# Designing a minibinder for a Stage 0 sporulation protein A homolog

The target was a Stage 0 sporulation protein A homolog from Eubacteriales.

Target sequence: MRNIIIISKNDELKRQLTSILTCTGYPHIYSSYDCMKTLSLVYRLNPKLIIIDMELPSIIFNDLLKLFSQPMKKIMLFIAPHSDVDANILILIKKGYSHFVIHPITEQLLINQVKEIMDQDNS

Starting minibinder: MISPETMAAFDALLAFAREHGESSPEDEARFVELARAFQRAWRRDFGVPIPVTLDMVEELVADDQ

Computed backbone of the complex, before any changes:
Amino acid sequence: MRNIIIISKNDELKRQLTSILTCTGYPHIYSSYDCMKTLSLVYRLNPKLIIIDMELPSIIFNDLLKLFSQPMKKIMLFIAPHSDVDANILILIKKGYSHFVIHPITEQLLINQVKEIMDQDNS
Amino acid sequence: MISPETMAAFDALLAFAREHGESSPEDEARFVELARAFQRAWRRDFGVPIPVTLDMVEELVADDQ
Repeated sequence: MRNIIIISKNDELKRQLTSILTCTGYPHIYSSYDCMKTLSLVYRLNPKLIIIDMELPSIIFNDLLKLFSQPMKKIMLFIAPHSDVDANILILIKKGYSHFVIHPITEQLLINQVKEIMDQDNS
Repeated sequence: MISPETMAAFDALLAFAREHGESSPEDEARFVELARAFQRAWRRDFGVPIPVTLDMVEELVADDQ
């Protein structure tokens, strides 16, 4: 089961991501923006991909990052708005995160990152 | 995914900032050279520019303290 969690408060982004992922063959999609719900989903579903919207409020975003262990960094994909390609990205790179998609999102950019993460032998 | 070239340029930029805490004209010129190398590699990876200033990098390396 290849479960995907989308963490975002942006309904338009969630719809766009869900449409692309479903059409590509990833139909098991769950969404949350609450830290406690997200933690519950992670433990129950053992997701293979976690997509995080960087436009989340800073407090929520930082609290969410504290929940995720070092092994989970390999399945994290960050969605960055064009205006946030700056210090926030540098911080994430320093912390060891390596998967990013920057607005405007295209199907090809998203799917390339998703397949790279999903085809890894990690669990 | 960040390419190995971009990651190497990022690491070089941080290493320089850690070793050169005080700015001199030579250090500032070297920083700009390293920052531009990272910015070029980043743009090749992601198709968009990334701003890098001395203050931003100094704050990153200060967190190591």

Every structure and binding outcome here is a computational prediction, and none comes from an assay.

## The target helix around L90 and K94

The first candidate, W42I+I50K, was predicted to perform far worse against the target than its parent, the starting design. W42, in the binder's second helix, had rested against target V85, I89 and I93, and I50, in the following loop, against V85, I89 and L90. No reliable bound arrangement emerged. Shrinking one side chain and charging the other probably left this greasy patch poorly covered.

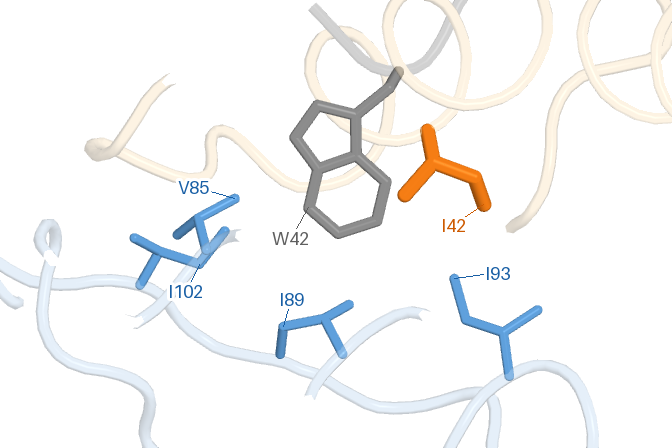
W42I overlaid on the parent's pose near target V85, I89, I93 and I102, with the old side chain gray, the new one orange and target residues blue. Dashes in these pictures mark polar contacts in a single prediction; the text counts only contacts that most of the models share.

Carrying F10E+D63G, the binder formed a much weaker predicted interaction and could not be placed with confidence. F10, in its first helix, had nestled against target L90, I93 and K94, a largely nonpolar setting ill suited to glutamate. D63 had only grazed K94, though glycine there may have loosened the third helix.

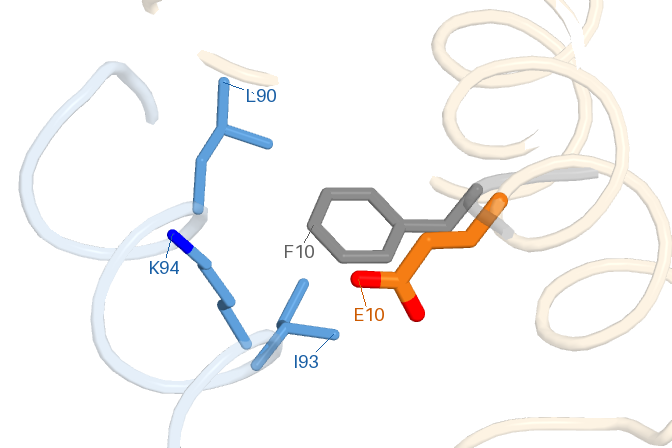
F10E overlaid on the parent's pose beside target L90, I93 and K94.

With I2H+M56H, predicted binding deteriorated sharply, leaving no dependable pose. Binder I2, in the opening loop, had touched target I93, S98 and F100 and shared a backbone hydrogen bond with S98. M56, in the third helix, had lain against target D86 and A87. Histidine's flat, polar ring may be a poor stand-in for either nonpolar side chain.

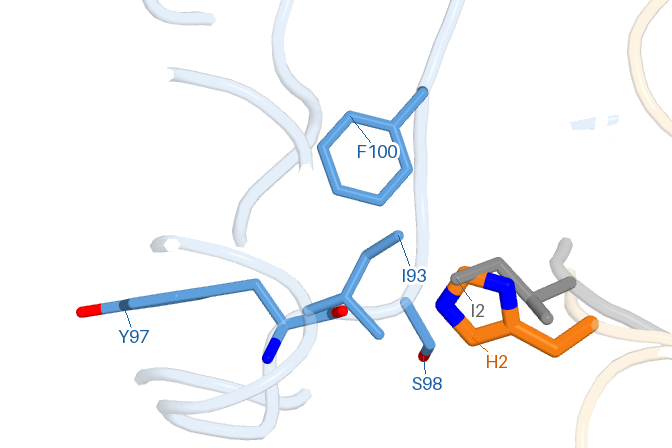
I2H overlaid on the parent's pose near target I93, Y97, S98 and F100.

D63E+D64N greatly weakened predicted binding, and the docking became uncertain. The first replacement kept its charge, but the second neutralized a third-helix residue that had formed a salt bridge with target K94. Losing that pairing seemed the likelier cause.

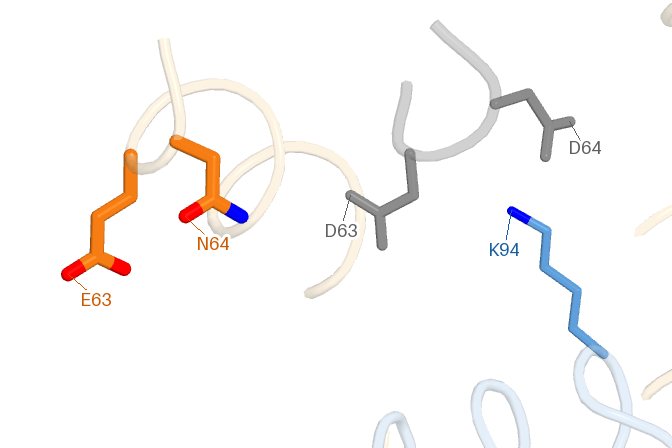
D64N and D63E overlaid on the parent's pose beside target K94.

The F10K+L60I form was expected to perform far worse than the parent, with no convincing complex. Lysine brought positive charge to F10's place beside target K94. Binder L60 had fitted against target L90, I91 and K94, with a backbone hydrogen bond to K94, and isoleucine's earlier branch could have disturbed that fit. The starting design remained the parent.

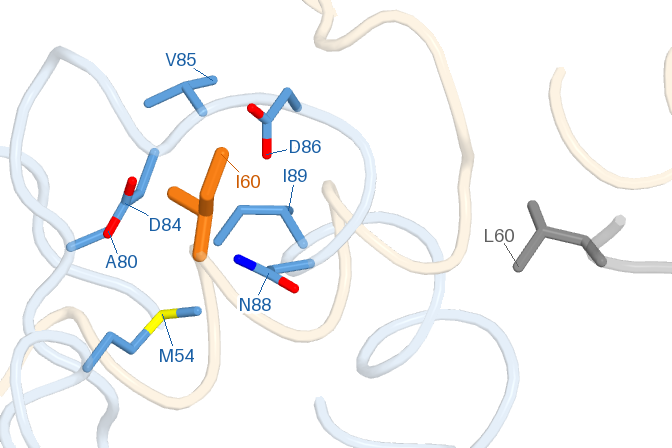
L60I overlaid on the parent's pose, with target residues including D84, V85, D86 and I89.

## Target D86, E116 and the nonpolar surface between

Carrying D45R+P51R, the binder formed a stronger predicted interaction and became the new parent. D45, in the second helix, had lacked a steady partner, whereas R45 made a salt bridge with target E116. In the loop, R51 kept proline's contact with target D86 and added a backbone hydrogen bond, plausibly because it has the amide hydrogen that proline lacks.

Nearby, binder I50 traded target V85 and L90 for D86, and binder V52 gained L90, while M1 lost touch with target E116. Either replacement, or both, could have driven the gain.

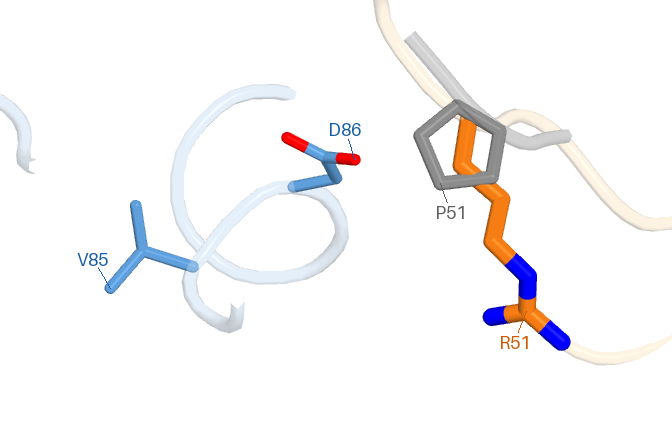
P51R beside target V85 and D86.

With M7Q+E59K, predicted binding improved again, and both replacements were carried forward. M7, in the first helix, had leaned on target I93, but Q7 made no lasting contact. Position 59, in the third helix, had none before or after. The contacts did not explain this gain.

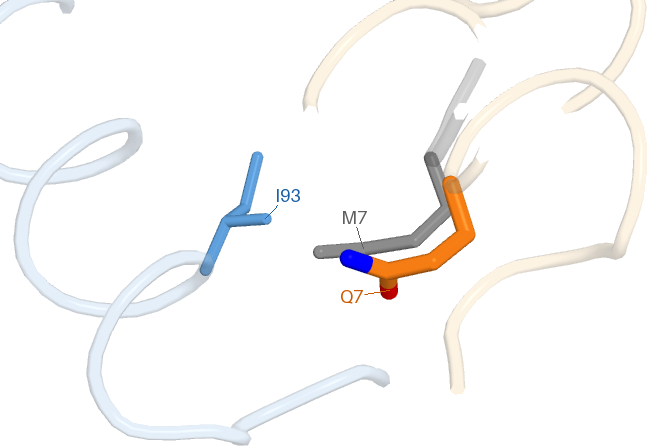
M7Q near target I93.

F38M+I50L weakened predicted binding severely, and no trustworthy pose remained. F38, in the binder's second helix, had covered target L90 and I93, while I50 had met D86 and I89. Both new side chains were still hydrophobic, which suggested that shape mattered too in at least one of these places.

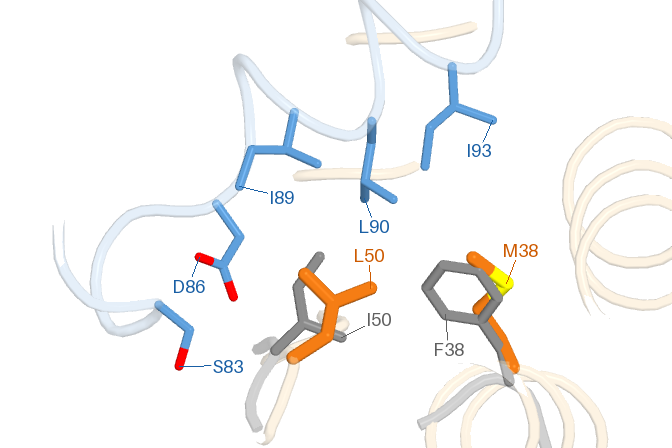
I50L and F38M near target S83, D86, I89, L90 and I93.

## The target strand from H99 to I102 and its neighbors

The I2V+V48S form was predicted to perform far worse than the parent. Binder I2 had reached target I93 and S98, but the shorter valine kept only S98. In the binder's loop after the second helix, V48 had sat against target I102, which serine merely brushed. Both replacements thus gave up nonpolar contact.

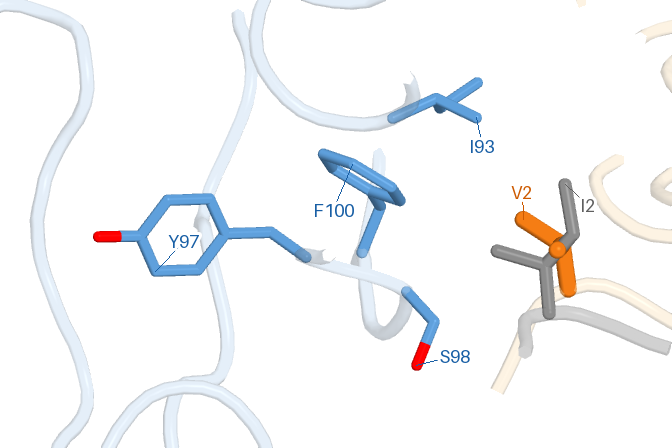
I2V near target I93, Y97, S98 and F100.

Carrying F10W+R45T, the binder formed a much weaker predicted interaction. W10 still met target L90, I93 and K94, but T45 lost the salt bridge to E116. Binder M56 also slipped off target D86, and L60 lost its backbone hydrogen bond to K94. The larger ring may have displaced the third helix, adding to the cost of the missing charge.

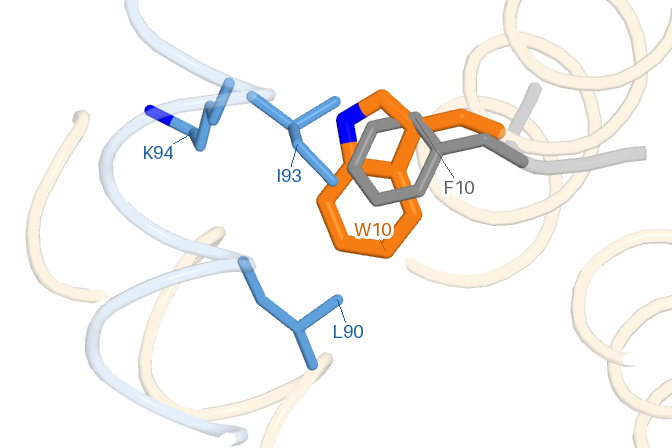
F10W beside target L90, I93 and K94.

With I2M+F46L, predicted binding deteriorated steeply, and the binder's placement was unreliable. F46, in the second helix, had lain against target F100 and Q113, and leucine removed the ring that faced that aromatic partner. Methionine, meanwhile, offered a floppier chain where binder I2 had met target I93 and S98.

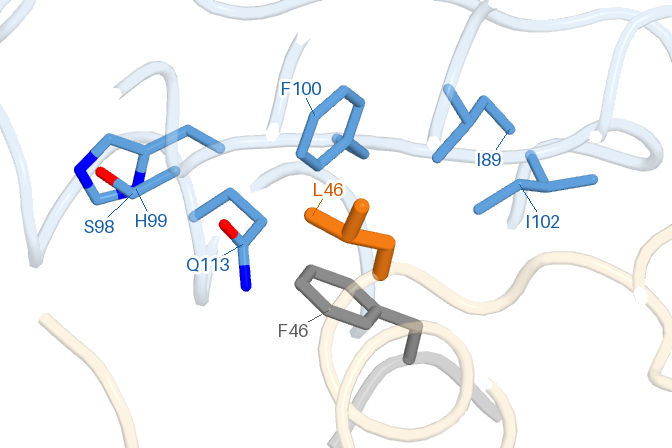
F46L overlaid on the parent's pose near target residues including F100, I102 and Q113.

F10L+R45E also weakened predicted binding greatly and gave no credible pose. Leucine offered less surface to target L90, I93 and K94. Glutamate put a negative charge where R45 had paired with target E116, probably turning attraction into repulsion.

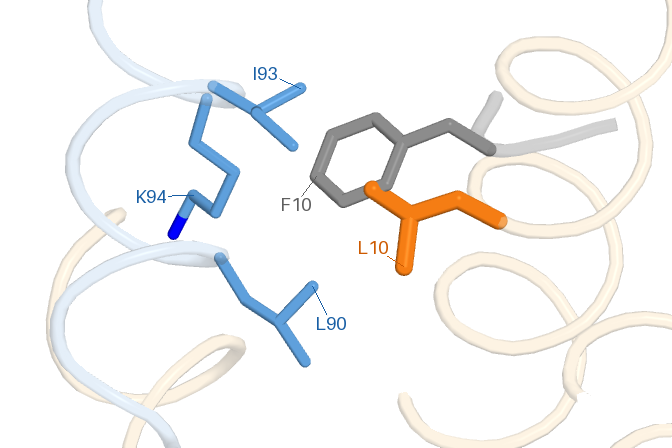
F10L near target L90, I93 and K94.

The V48S+D63E form was predicted to perform better than the parent and took its place. This time S48 held valine's contact with target I102, while E63, like D63, only skimmed K94. Binder R18 no longer sat close to target K94, which may have eased repulsion between like charges.

Each replacement had appeared in an earlier losing pair. That pointed toward their former partners, I2V and D64N, as the harmful changes, although neither was tested alone.

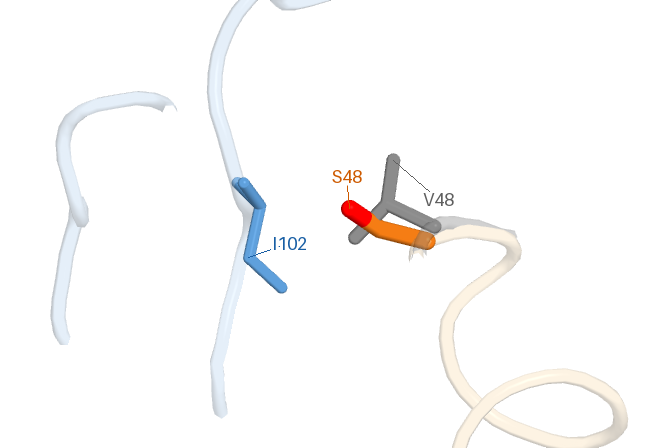
V48S beside target I102.

Carrying M1L+F46Y, the binder formed a far weaker predicted interaction than this new parent. Binder M1 had just grazed target S98, and L1 grazed S98 and H99. F46 had contacted target F100, I102 and Q113. Y46 kept F100 and Q113, touched S98 and hydrogen-bonded to its backbone, but lost I102. The hydroxyl may have drawn the ring out of a better nonpolar seat.

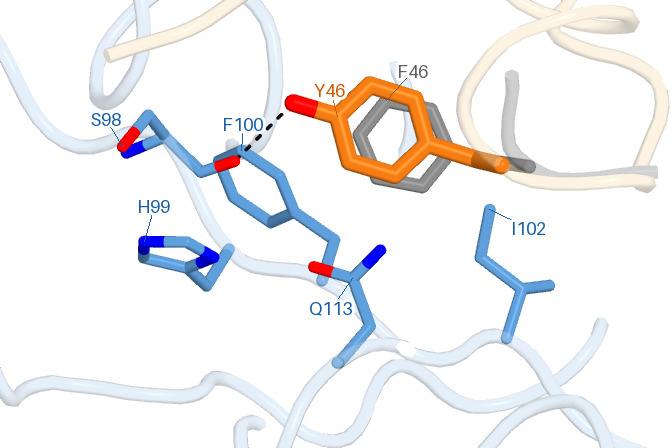
F46Y among target S98, H99, F100, I102 and Q113.

## The binder's loop and third helix along target D86 to K94

With V52S+V61E, predicted binding deteriorated badly, and no well-defined complex emerged. Loop residue V52 had rested on target L90, for which serine is a small, polar partner. V61 had no steady target contact, so any harm from glutamate there may have come through the binder's own fold.

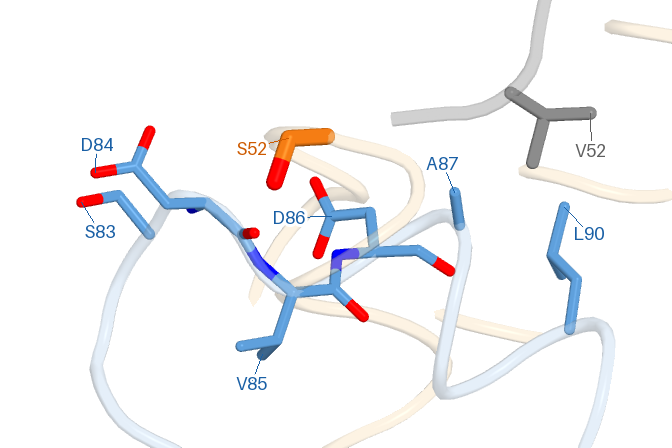
V52S overlaid on the parent's pose near target residues including D86, A87 and L90.

M1N+R51K weakened predicted binding, though less drastically. N1 gained a backbone hydrogen bond to target S98, and K51 preserved arginine's contact and backbone hydrogen bond with D86. Binder F46, however, lost target I102. That shift may have mattered, but the contacts at the replaced positions did not explain the decline.

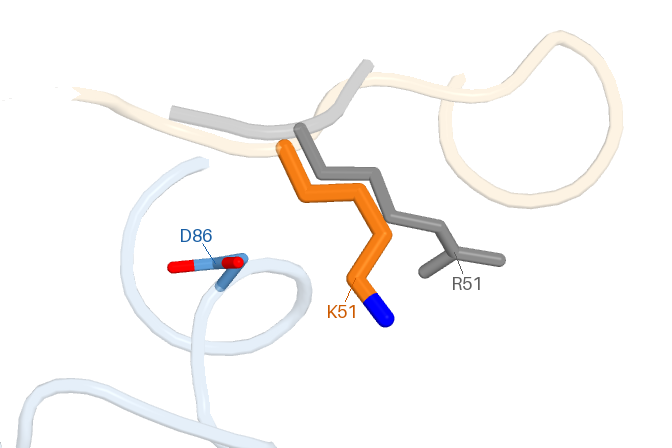
R51K beside target D86.

The F10Y+R51S form was also expected to perform worse than the parent. Y10 kept target L90, I93 and K94 and added hydrogen bonds to the backbone of L90 and K94. S51 made a hydrogen bond to target D86 but gave up arginine's packing and backbone bond there. Binder F46 again lost target I102. The new hydrogen bonds apparently did not make up for those losses.

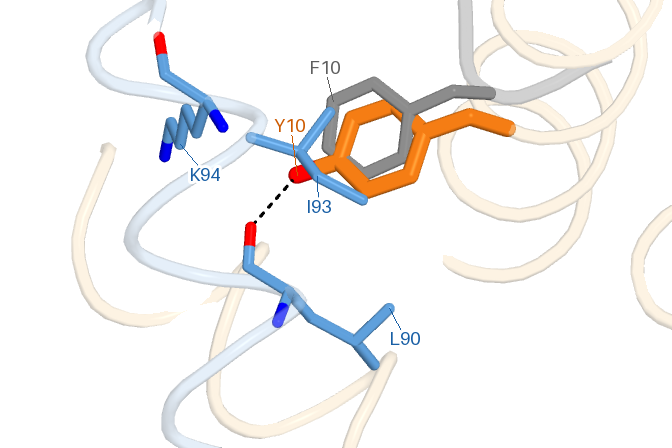
F10Y beside target L90, I93 and K94.

Carrying S48G+M56K, the binder formed a much weaker predicted interaction, with no secure pose. Glycine removed the side chain next to target I102 and probably made the loop more flexible. M56 had spanned target D86, A87 and L90, and although lysine might pair with D86, its charge would suit the other two poorly.

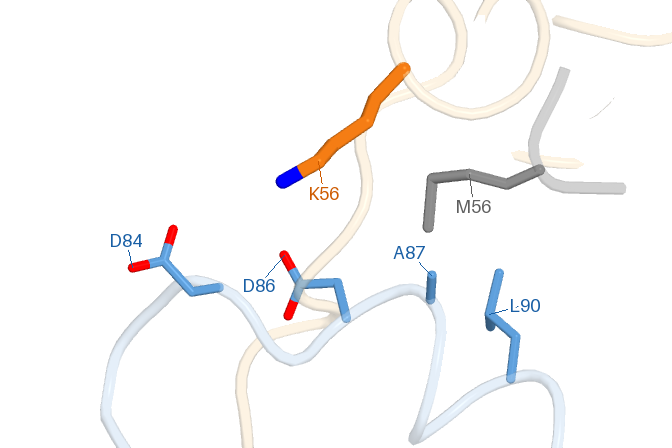
M56K overlaid on the parent's pose near target D84, D86, A87 and L90.

## What this target wants from a binder

The best design combined M7Q+D45R+V48S+P51R+E59K+D63E. It was predicted to bind far better than the starting design, through a confidently modelled interface.

Final minibinder: MISPETQAAFDALLAFAREHGESSPEDEARFVELARAFQRAWRRRFGSPIRVTLDMVEKLVAEDQ

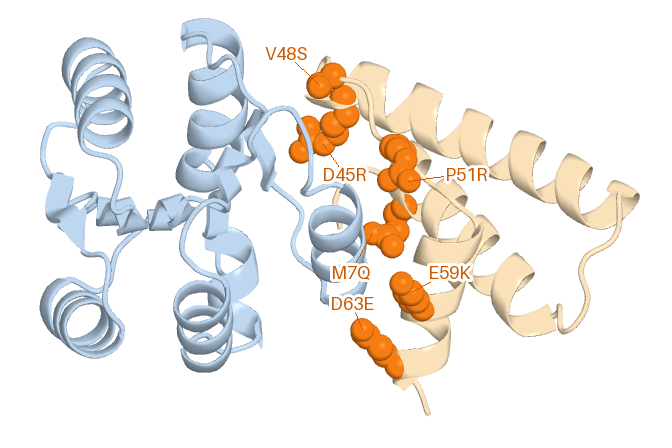
The final complex, with the target pale blue, the binder pale orange and side chains that differ from the start as orange spheres.

Because replacements always came in pairs, preferences at single positions are inferences. The predictions favor close nonpolar coverage of target I89, L90, I91 and I93, supplied by the binder's aromatic F10, F38 and W42 and its aliphatic I2, I50, V52, M56 and L60. They also favor phenylalanine at binder position 46, against target F100, I102 and Q113, with serine tolerated at nearby position 48.

Around that core, the models favor complementary charges: binder R45 for target E116, and binder D64 for target K94, against which binder L14 also rests. Arginine was the preferred residue at binder position 51, with its backbone bonded to target D86.

The predictions argue against putting charges into the nonpolar core, giving up either salt bridge, or trading packing for extra hydrogen bonds. Even conservative swaps in the core appeared only in losing candidates, while the predicted gains came from changes around its edges.